The target is a HEPN domain-containing protein from Segatella, and the sequence shown may be one domain of it.

Target sequence: MKNGYVETAANRLYYAAYYAVSALLISYKYEASTHNGVIQMFGKVFLRNNIIDKKYGKTFNQLFSLRLTGDYEDRHILDMETEVLPLVEPAKELIDLVSEMAKKQLKELTL

Starting binder, a nanobody (VHH) of 113 residues: DVQLQASGGGSVQAGGSLRLSCVASQNISSNYIMGWYRQVPGSQRERVALIFGVTINYAGSVEGRFTISRDNAKNSIYLQMNNLKPEDSAVYYCRAVRNEEYWGQGTQVTVSS

The two are predicted to dock like this:
Amino acid sequence: MKNGYVETAANRLYYAAYYAVSALLISYKYEASTHNGVIQMFGKVFLRNNIIDKKYGKTFNQLFSLRLTGDYEDRHILDMETEVLPLVEPAKELIDLVSEMAKKQLKELTL
Amino acid sequence: DVQLQASGGGSVQAGGSLRLSCVASQNISSNYIMGWYRQVPGSQRERVALIFGVTINYAGSVEGRFTISRDNAKNSIYLQMNNLKPEDSAVYYCRAVRNEEYWGQGTQVTVSS
Repeated sequence: MKNGYVETAANRLYYAAYYAVSALLISYKYEASTHNGVIQMFGKVFLRNNIIDKKYGKTFNQLFSLRLTGDYEDRHILDMETEVLPLVEPAKELIDLVSEMAKKQLKELTL
Repeated sequence: DVQLQASGGGSVQAGGSLRLSCVASQNISSNYIMGWYRQVPGSQRERVALIFGVTINYAGSVEGRFTISRDNAKNSIYLQMNNLKPEDSAVYYCRAVRNEEYWGQGTQVTVSS
């Protein structure tokens, strides 16, 4: 039960980032339909070409890893204070950056 | 295949300005990562500026002095270089990336003291 709250928080944080990054990729007309596909395309397009600072790639990978670690069957029990909470602010920064970029790009396409 | 033609280089006194142009052989939509790189002999090419849709990034050494822009109607990108310094002297290359990477031939910029 305590583990359920921590794992739920980690999943929600990851999915918020995942959907924001997916929206960015879609706004630039890239296709990626799997979690690994989104991570790899984000890296190839935005990180490798220095469009987005590589620190945001580290944040995204850390969030993805928390999601996997929260899997009941191969468990490392997540600690809210040491593993999840330190990623909240970096995740917000990633989400804000990526969402703003996607919104601006979508306005360019419609006009 | 995208073919890129860079032009606009030349010699200028420190503090001067130049405008580089890069024309593509086909439509360089907002889906292409476009940019300018420069190279001094014996060194690796370094990024100067990138444009990808509405997103623009500059190298720290040129921020505030250089401006990248895009004209989709002319299939072109530009680099306006103001307040030029001798350390800006290099061959400037334009680059286009979508699925493949394409480079222009380069144009020489020389800034004298």

The site combines helices and loops. It includes the target's nonpolar Val45, Phe46 and Ile51, the rings of Tyr28 and Tyr30, the amides of Asn49 and Asn50, and a helical stretch from Met101 to Leu109. Residues are numbered sequentially along each chain, not by an antibody scheme. All structures and binding outcomes here are computational estimates, and none has been measured. Each round mutates the running best, initially the starting binder, and is compared with it.

## Round 1: position 52

Q: The binder's Phe52, in CDR2, packs against the target's Tyr28, Val45, Phe46 and Ile51, with a backbone hydrogen bond to Tyr28. What does p.Phe52Tyr do?

A: It is predicted to weaken binding and is dropped. The variant has no reliable pose, but the added hydroxyl may be poorly accommodated in this largely nonpolar patch.

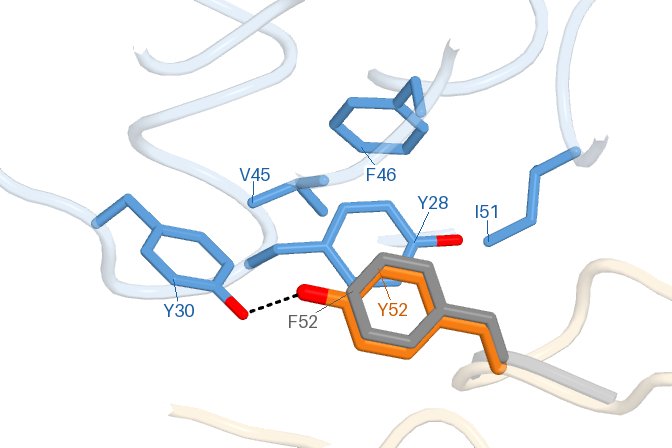
The site of p.Phe52Tyr, with the old side chain gray, the new one orange, and the target's Tyr28, Tyr30, Val45, Phe46 and Ile51 blue. Each close-up shows one of several predicted models, with close polar atoms joined by dashes; only those that persist from model to model count as bonds in the text.

## Round 2: position 53

Q: The binder's Gly53, also in CDR2, only grazes the target's Tyr28 and Gln105. How does p.Gly53Gln fare?

A: The mutation is expected to hurt, so glycine stays. No convincing complex emerges. There may be little room for a side chain here, or the loop may need a backbone shape that glycine adopts most easily.

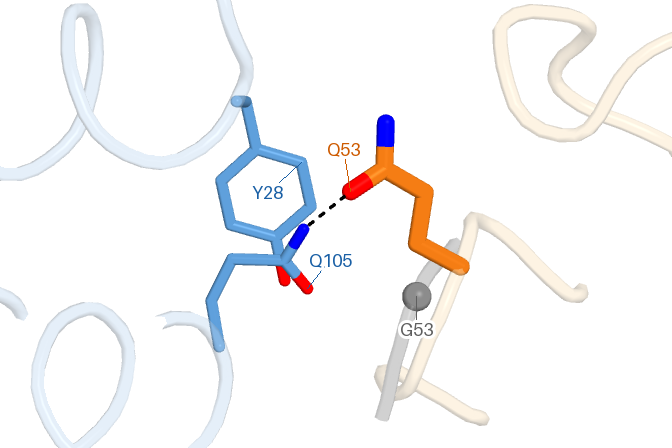
Close-up of p.Gly53Gln with the target's Tyr28 and Gln105.

## Round 3: position 98

Q: In CDR3, the binder's Arg98 hydrogen-bonds to the backbone of the target's Tyr28 and Lys29, and both packs against and hydrogen-bonds to Tyr30. What follows from p.Arg98Tyr?

A: Predicted binding is about the same, and arginine is retained. The tyrosine loses the hydrogen bonds but still rests on the target's Tyr30, which the binder's Phe52 now also reaches. Aromatic packing may offset the lost polar contacts.

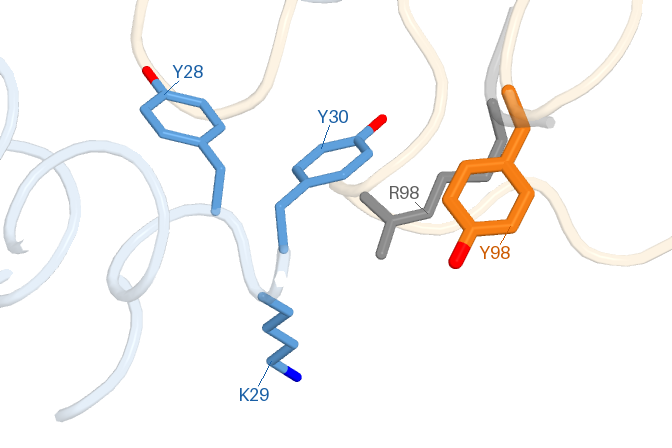
Close-up of p.Arg98Tyr with the target's Tyr28, Lys29 and Tyr30.

## Round 4: position 50

Q: The binder's Leu50, in CDR2, lies against the target's Asn50 and Ile51. What is the effect of p.Leu50Gly?

A: Binding is predicted to weaken, and the mutation is set aside. The variant's placement is uncertain. Removing the side chain probably takes away nonpolar cover for the target's Ile51 and may loosen the binder's strand.

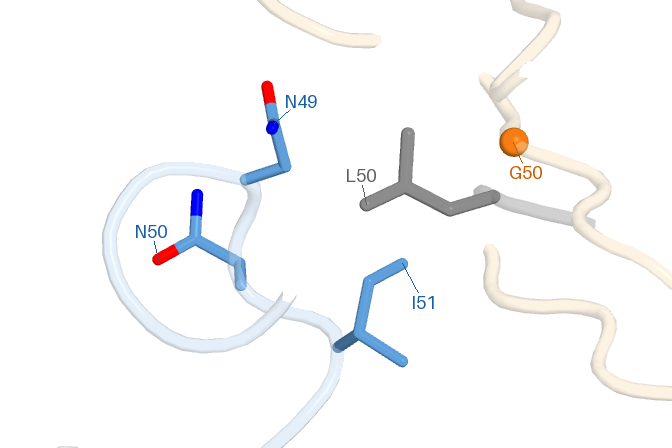
Close-up of p.Leu50Gly with the target's Asn49, Asn50 and Ile51.

## Round 5: position 31

Q: The binder's Asn31, in CDR1, makes only glancing contact with the target's Tyr28, Lys29 and Tyr30. Does p.Asn31Trp matter?

A: It is expected to make little difference and is not kept. Tryptophan packs against the target's Tyr28, Lys29 and Leu109, so a large ring appears to fit, but more contact does not automatically improve a design.

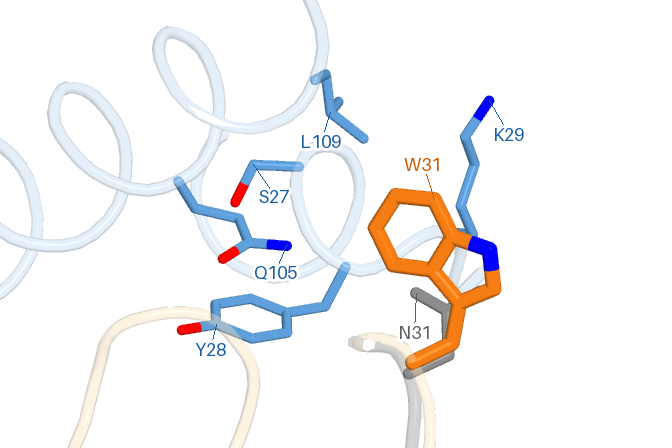
Close-up of p.Asn31Trp with the target's Ser27, Tyr28, Lys29, Gln105 and Leu109.

## Round 6: position 95

Q: The binder's Arg95, in CDR3, forms a hydrogen bond with the target's Asn49. What happens with p.Arg95Lys?

A: Predicted binding hardly moves, and the running best stands. The shorter lysine keeps the positive charge but only brushes the target's Asn49, suggesting that this hydrogen bond contributes little.

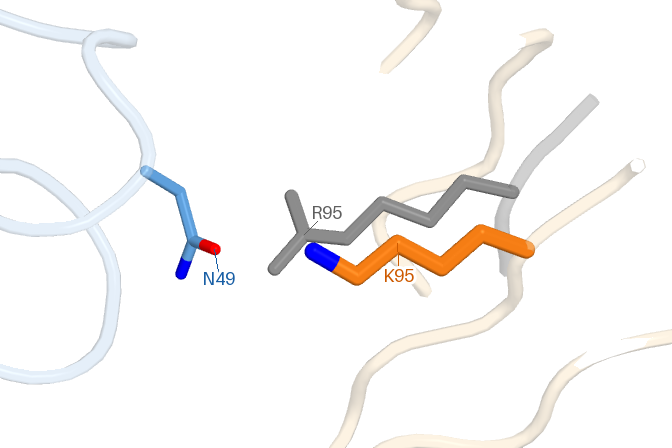
Close-up of p.Arg95Lys with the target's Asn49.

## Round 7: positions 33, 55 and 57

Q: The binder's Ile33, in CDR1, packs against the target's Val45, Asn49 and Ile51. In CDR2, Thr55 hydrogen-bonds to the target's Tyr28 and touches Met101, while Asn57 hydrogen-bonds to the backbone of the target's Asn50 and Ile51. How do p.Ile33Pro, p.Thr55Tyr and p.Asn57Arg fare together?

A: The combination is expected to hurt and is discarded, with no dependable pose to inspect. Proline could distort the binder's backbone, and either larger side chain could crowd the interface, but their effects cannot be separated.

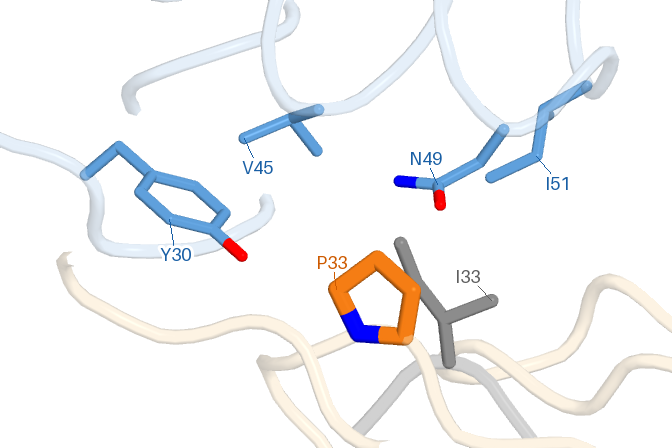
Close-up of p.Ile33Pro with the target's Tyr30, Val45, Asn49 and Ile51.

## Round 8: positions 52, 53 and 98

Q: The binder's Phe52 sits on the nonpolar patch, Gly53 skims the target's Tyr28 and Gln105, and Arg98 holds the target's Tyr28 to Tyr30. What comes of p.Phe52Leu, p.Gly53Phe and p.Arg98Lys?

A: Together they are predicted to weaken binding, and none is adopted. How this variant would dock is unclear. Replacing glycine may be costly, as in round 2, though losing the ring at position 52 or the arginine could also contribute.

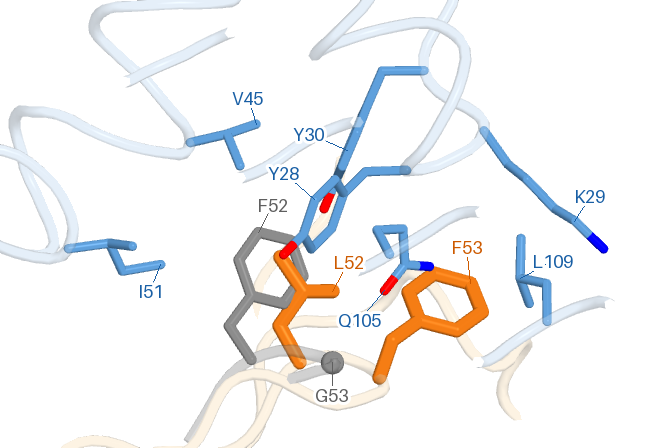
Close-up of p.Phe52Leu and p.Gly53Phe with the target's Tyr28, Lys29, Tyr30, Val45, Ile51, Gln105 and Leu109.

## Round 9: position 57

Q: The binder's Asn57 makes hydrogen bonds to the backbone of the target's Asn50 and Ile51. What does p.Asn57Trp do?

A: It is expected to hurt, so asparagine remains. The modelling yields no trustworthy arrangement. A small amide can pair closely with exposed backbone, which a bulky indole probably cannot do in the same space.

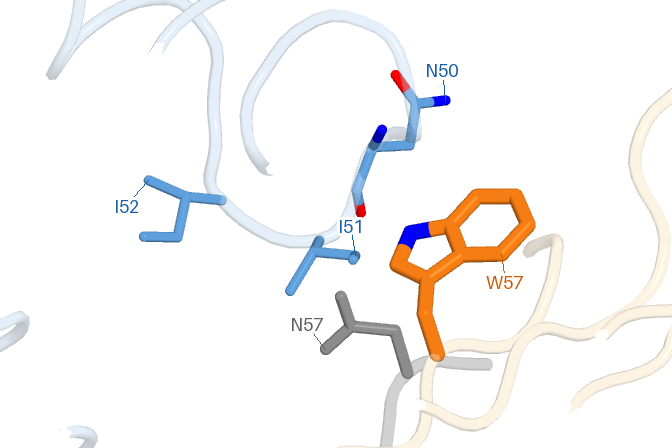
Close-up of p.Asn57Trp with the target's Asn50, Ile51 and Ile52.

## Round 10: position 54

Q: The binder's Val54, in CDR2, packs against the target's Lys104 and Glu108 and makes a backbone hydrogen bond to Gln105. What is the result of p.Val54Pro?

A: It is predicted to strengthen binding greatly, and the variant becomes the running best. Proline packs against the target's Lys104 and Gln105, and the binder's Asn31 gains a hydrogen bond to Gln105. Position 54's own hydrogen bond goes, as do those from the binder's Thr55 to the target's Tyr28 and from Asn57 to the Ile51 backbone. The binder's Leu50 also slips off Ile51.

The contacts alone do not explain so large a gain. Proline restricts the backbone and may hold CDR2 in a shape that suits the target's helix.

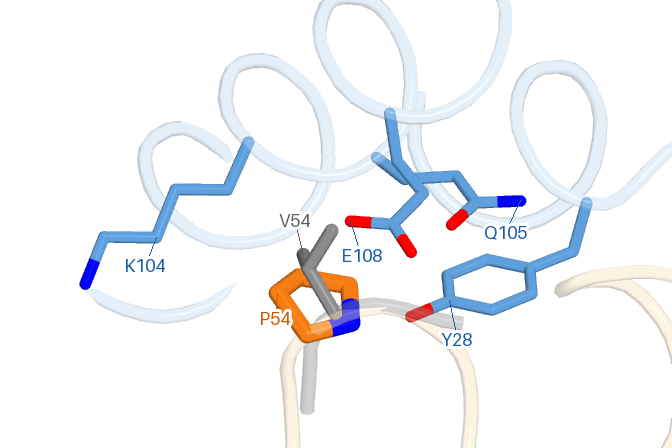
Close-up of p.Val54Pro with the target's Tyr28, Lys104, Gln105 and Glu108.

## Round 11: position 28

Q: The binder's Ile28, in CDR1, has no persistent contact with the target. Does p.Ile28Leu change anything?

A: Predicted binding stays about level, and the mutation is not carried forward. Leucine also stays clear of the target, although the binder's Leu50 regains the target's Ile51. Exchanging similar side chains away from the interface plausibly matters little.

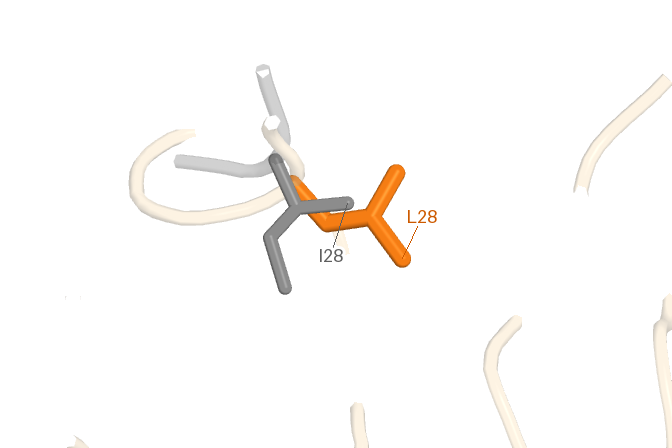
Close-up of p.Ile28Leu, with no target residue near enough to draw.

## Round 12: position 97

Q: The binder's Val97, in CDR3, makes no lasting contact with the target. How does p.Val97Glu fare?

A: It is expected to help and joins Pro54 in the running best. Glutamate forms a salt bridge with the target's Arg48 and a hydrogen bond to Asn49. The binder's framework Arg47 gains a hydrogen bond to the Asn49 backbone, and its Leu50 packs against the target's Ile51 again. The likely benefit is that a longer, negative side chain reaches a positive charge that valine left unused.

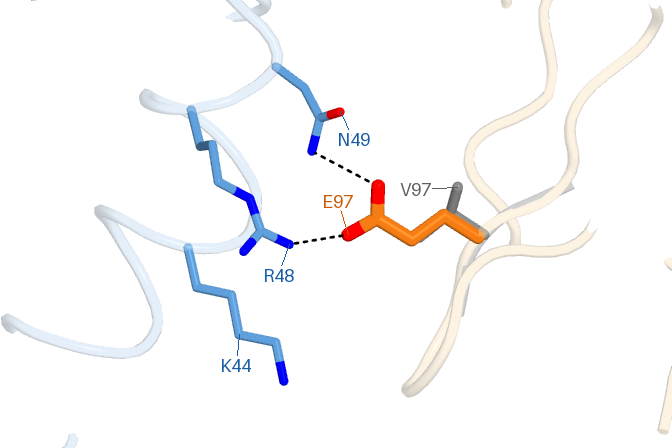
Close-up of p.Val97Glu with the target's Lys44, Arg48 and Asn49.

## Round 13: position 99

Q: The binder's Asn99, in CDR3, just brushes the target's Lys44. What does p.Asn99Asp bring?

A: No clear change in binding is predicted, so asparagine stays. Aspartate likewise scarcely reaches the target's Lys44. Opposite charges probably need a closer approach to pay off on a solvent-exposed surface.

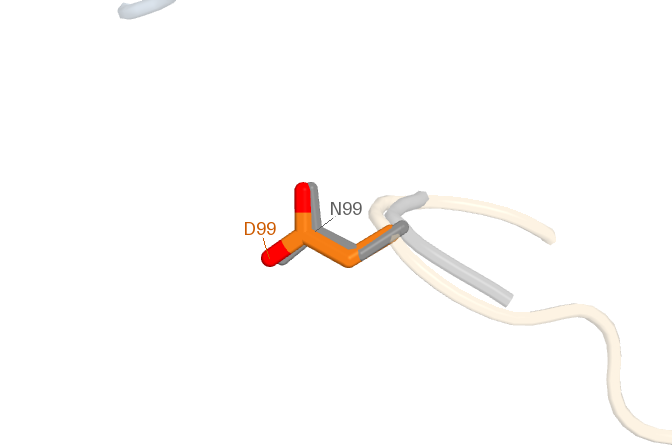
Close-up of p.Asn99Asp, with no target residue close enough to appear.

## Round 14: positions 28, 31 and 55

Q: The binder's Ile28 remains off the interface. Its Asn31 packs against the target's Lys29 and hydrogen-bonds to Gln105, and its Thr55 lightly touches the target's Tyr28, Ile51 and Met101. What do p.Ile28Leu, p.Asn31Ile and p.Thr55Val do together?

A: They are predicted to strengthen binding, and all three enter the running best. The binder's Ile31 gives up the hydrogen bond and packs against the target's Tyr28 and Lys29. Val55 keeps the same light contacts, Leu28 makes no steady ones, and the binder's Ile33 loses its packing on the target's Ile51.

Nonpolar side chains may suit the surroundings of the target's Tyr28, though Trp31 brought no gain earlier. Since p.Ile28Leu was neutral alone, positions 31 and 55 are likelier contributors, but neither can be credited individually.

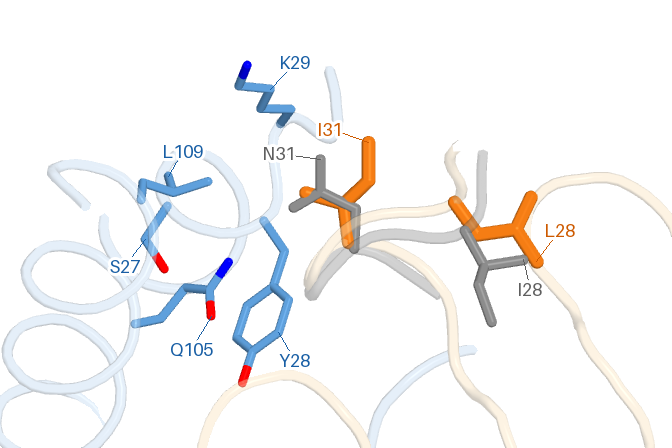
Close-up of p.Asn31Ile and p.Ile28Leu with the target's Ser27, Tyr28, Lys29, Gln105 and Leu109.

## Round 15: positions 28, 54 and 98

Q: The binder's Leu28 lies away from the target, and Pro54 now packs against the target's Lys104, Gln105 and Glu108. The binder's Arg98 hydrogen-bonds to the backbone of the target's Tyr28 and Lys29 and rests on Tyr30. What follows from p.Leu28Ile, p.Pro54Val and p.Arg98Lys?

A: The set is expected to hurt, leaving the running best unchanged. The binder's Val54 touches the target's Lys104 and Glu108 but not Gln105. Lys98 preserves the backbone hydrogen bonds and packs against the target's Lys29 and Tyr30, while Ile28 still makes no steady contact. Given round 10, losing proline is the likeliest cause, although it is not isolated here.

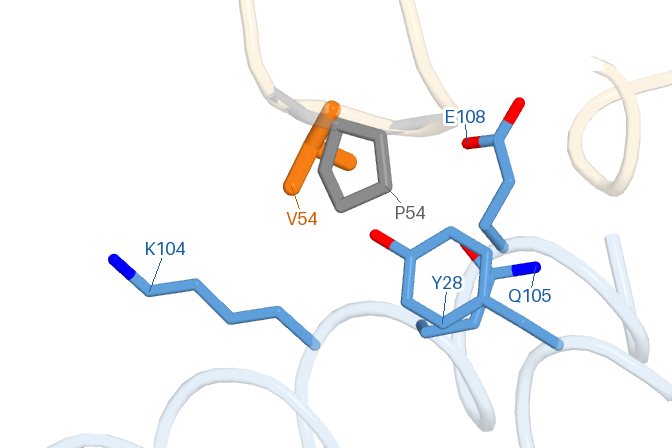
Close-up of p.Pro54Val with the target's Tyr28, Lys104, Gln105 and Glu108.

## Round 16: positions 30, 50 and 53

Q: The binder's Ser30, in CDR1, hydrogen-bonds to the target's Gln105. Its Leu50 packs against the target's Ile51, and its Gly53 grazes the target's Tyr28, Gln105 and Glu108. How do p.Ser30Asn, p.Leu50Ser and p.Gly53Met fare?

A: They are predicted to weaken binding sharply and are rejected. No credible pose is found. The result echoes the earlier losses from shrinking position 50 and enlarging position 53, but each mutation's share is unknown.

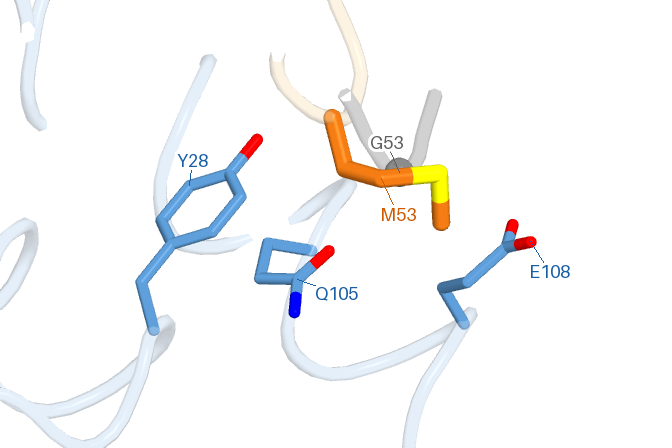
Close-up of p.Gly53Met, laid onto the earlier design's pose, with the target's Tyr28, Gln105 and Glu108.

## The overall best

The best design comes from round 14 and carries p.Ile28Leu, p.Asn31Ile, p.Val54Pro, p.Thr55Val and p.Val97Glu. It is predicted to bind far more strongly than the starting binder, and its interface is modelled with confidence.

Final sequence: DVQLQASGGGSVQAGGSLRLSCVASQNLSSIYIMGWYRQVPGSQRERVALIFGPVINYAGSVEGRFTISRDNAKNSIYLQMNNLKPEDSAVYYCRAERNEEYWGQGTQVTVSS

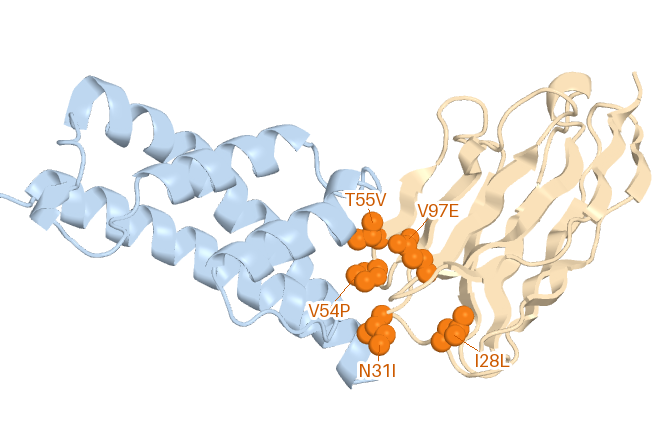
The whole final complex, with the target pale blue, the binder pale orange, and side chains that differ from the start as orange spheres.

## What the target wants

The predictions favor a nonpolar center built on CDR2: the binder's Phe52 against the target's Tyr28, Val45, Phe46 and Ile51, with Leu50 also covering Ile51. They favor glycine at binder position 53 and, most clearly, proline at 54 against the target's Lys104, Gln105 and Glu108. The binder's Ile31 and Val55 are supported only as part of a combination.

Around this center, they favor glutamate at binder position 97 for the target's Arg48, and a compact amide at 57 for the target's Asn50 backbone. The binder's Ser30 and Arg47 add hydrogen bonds to the target's Gln105 and Asn49 backbone. The binder's Arg98 holds the target's Tyr28 to Tyr30, though tyrosine serves about as well in the starting design.

In the binder, the predictions argue against a ring hydroxyl at 52, added side chains at 53, a very small residue at 50, bulk at 57 and a return to valine at 54.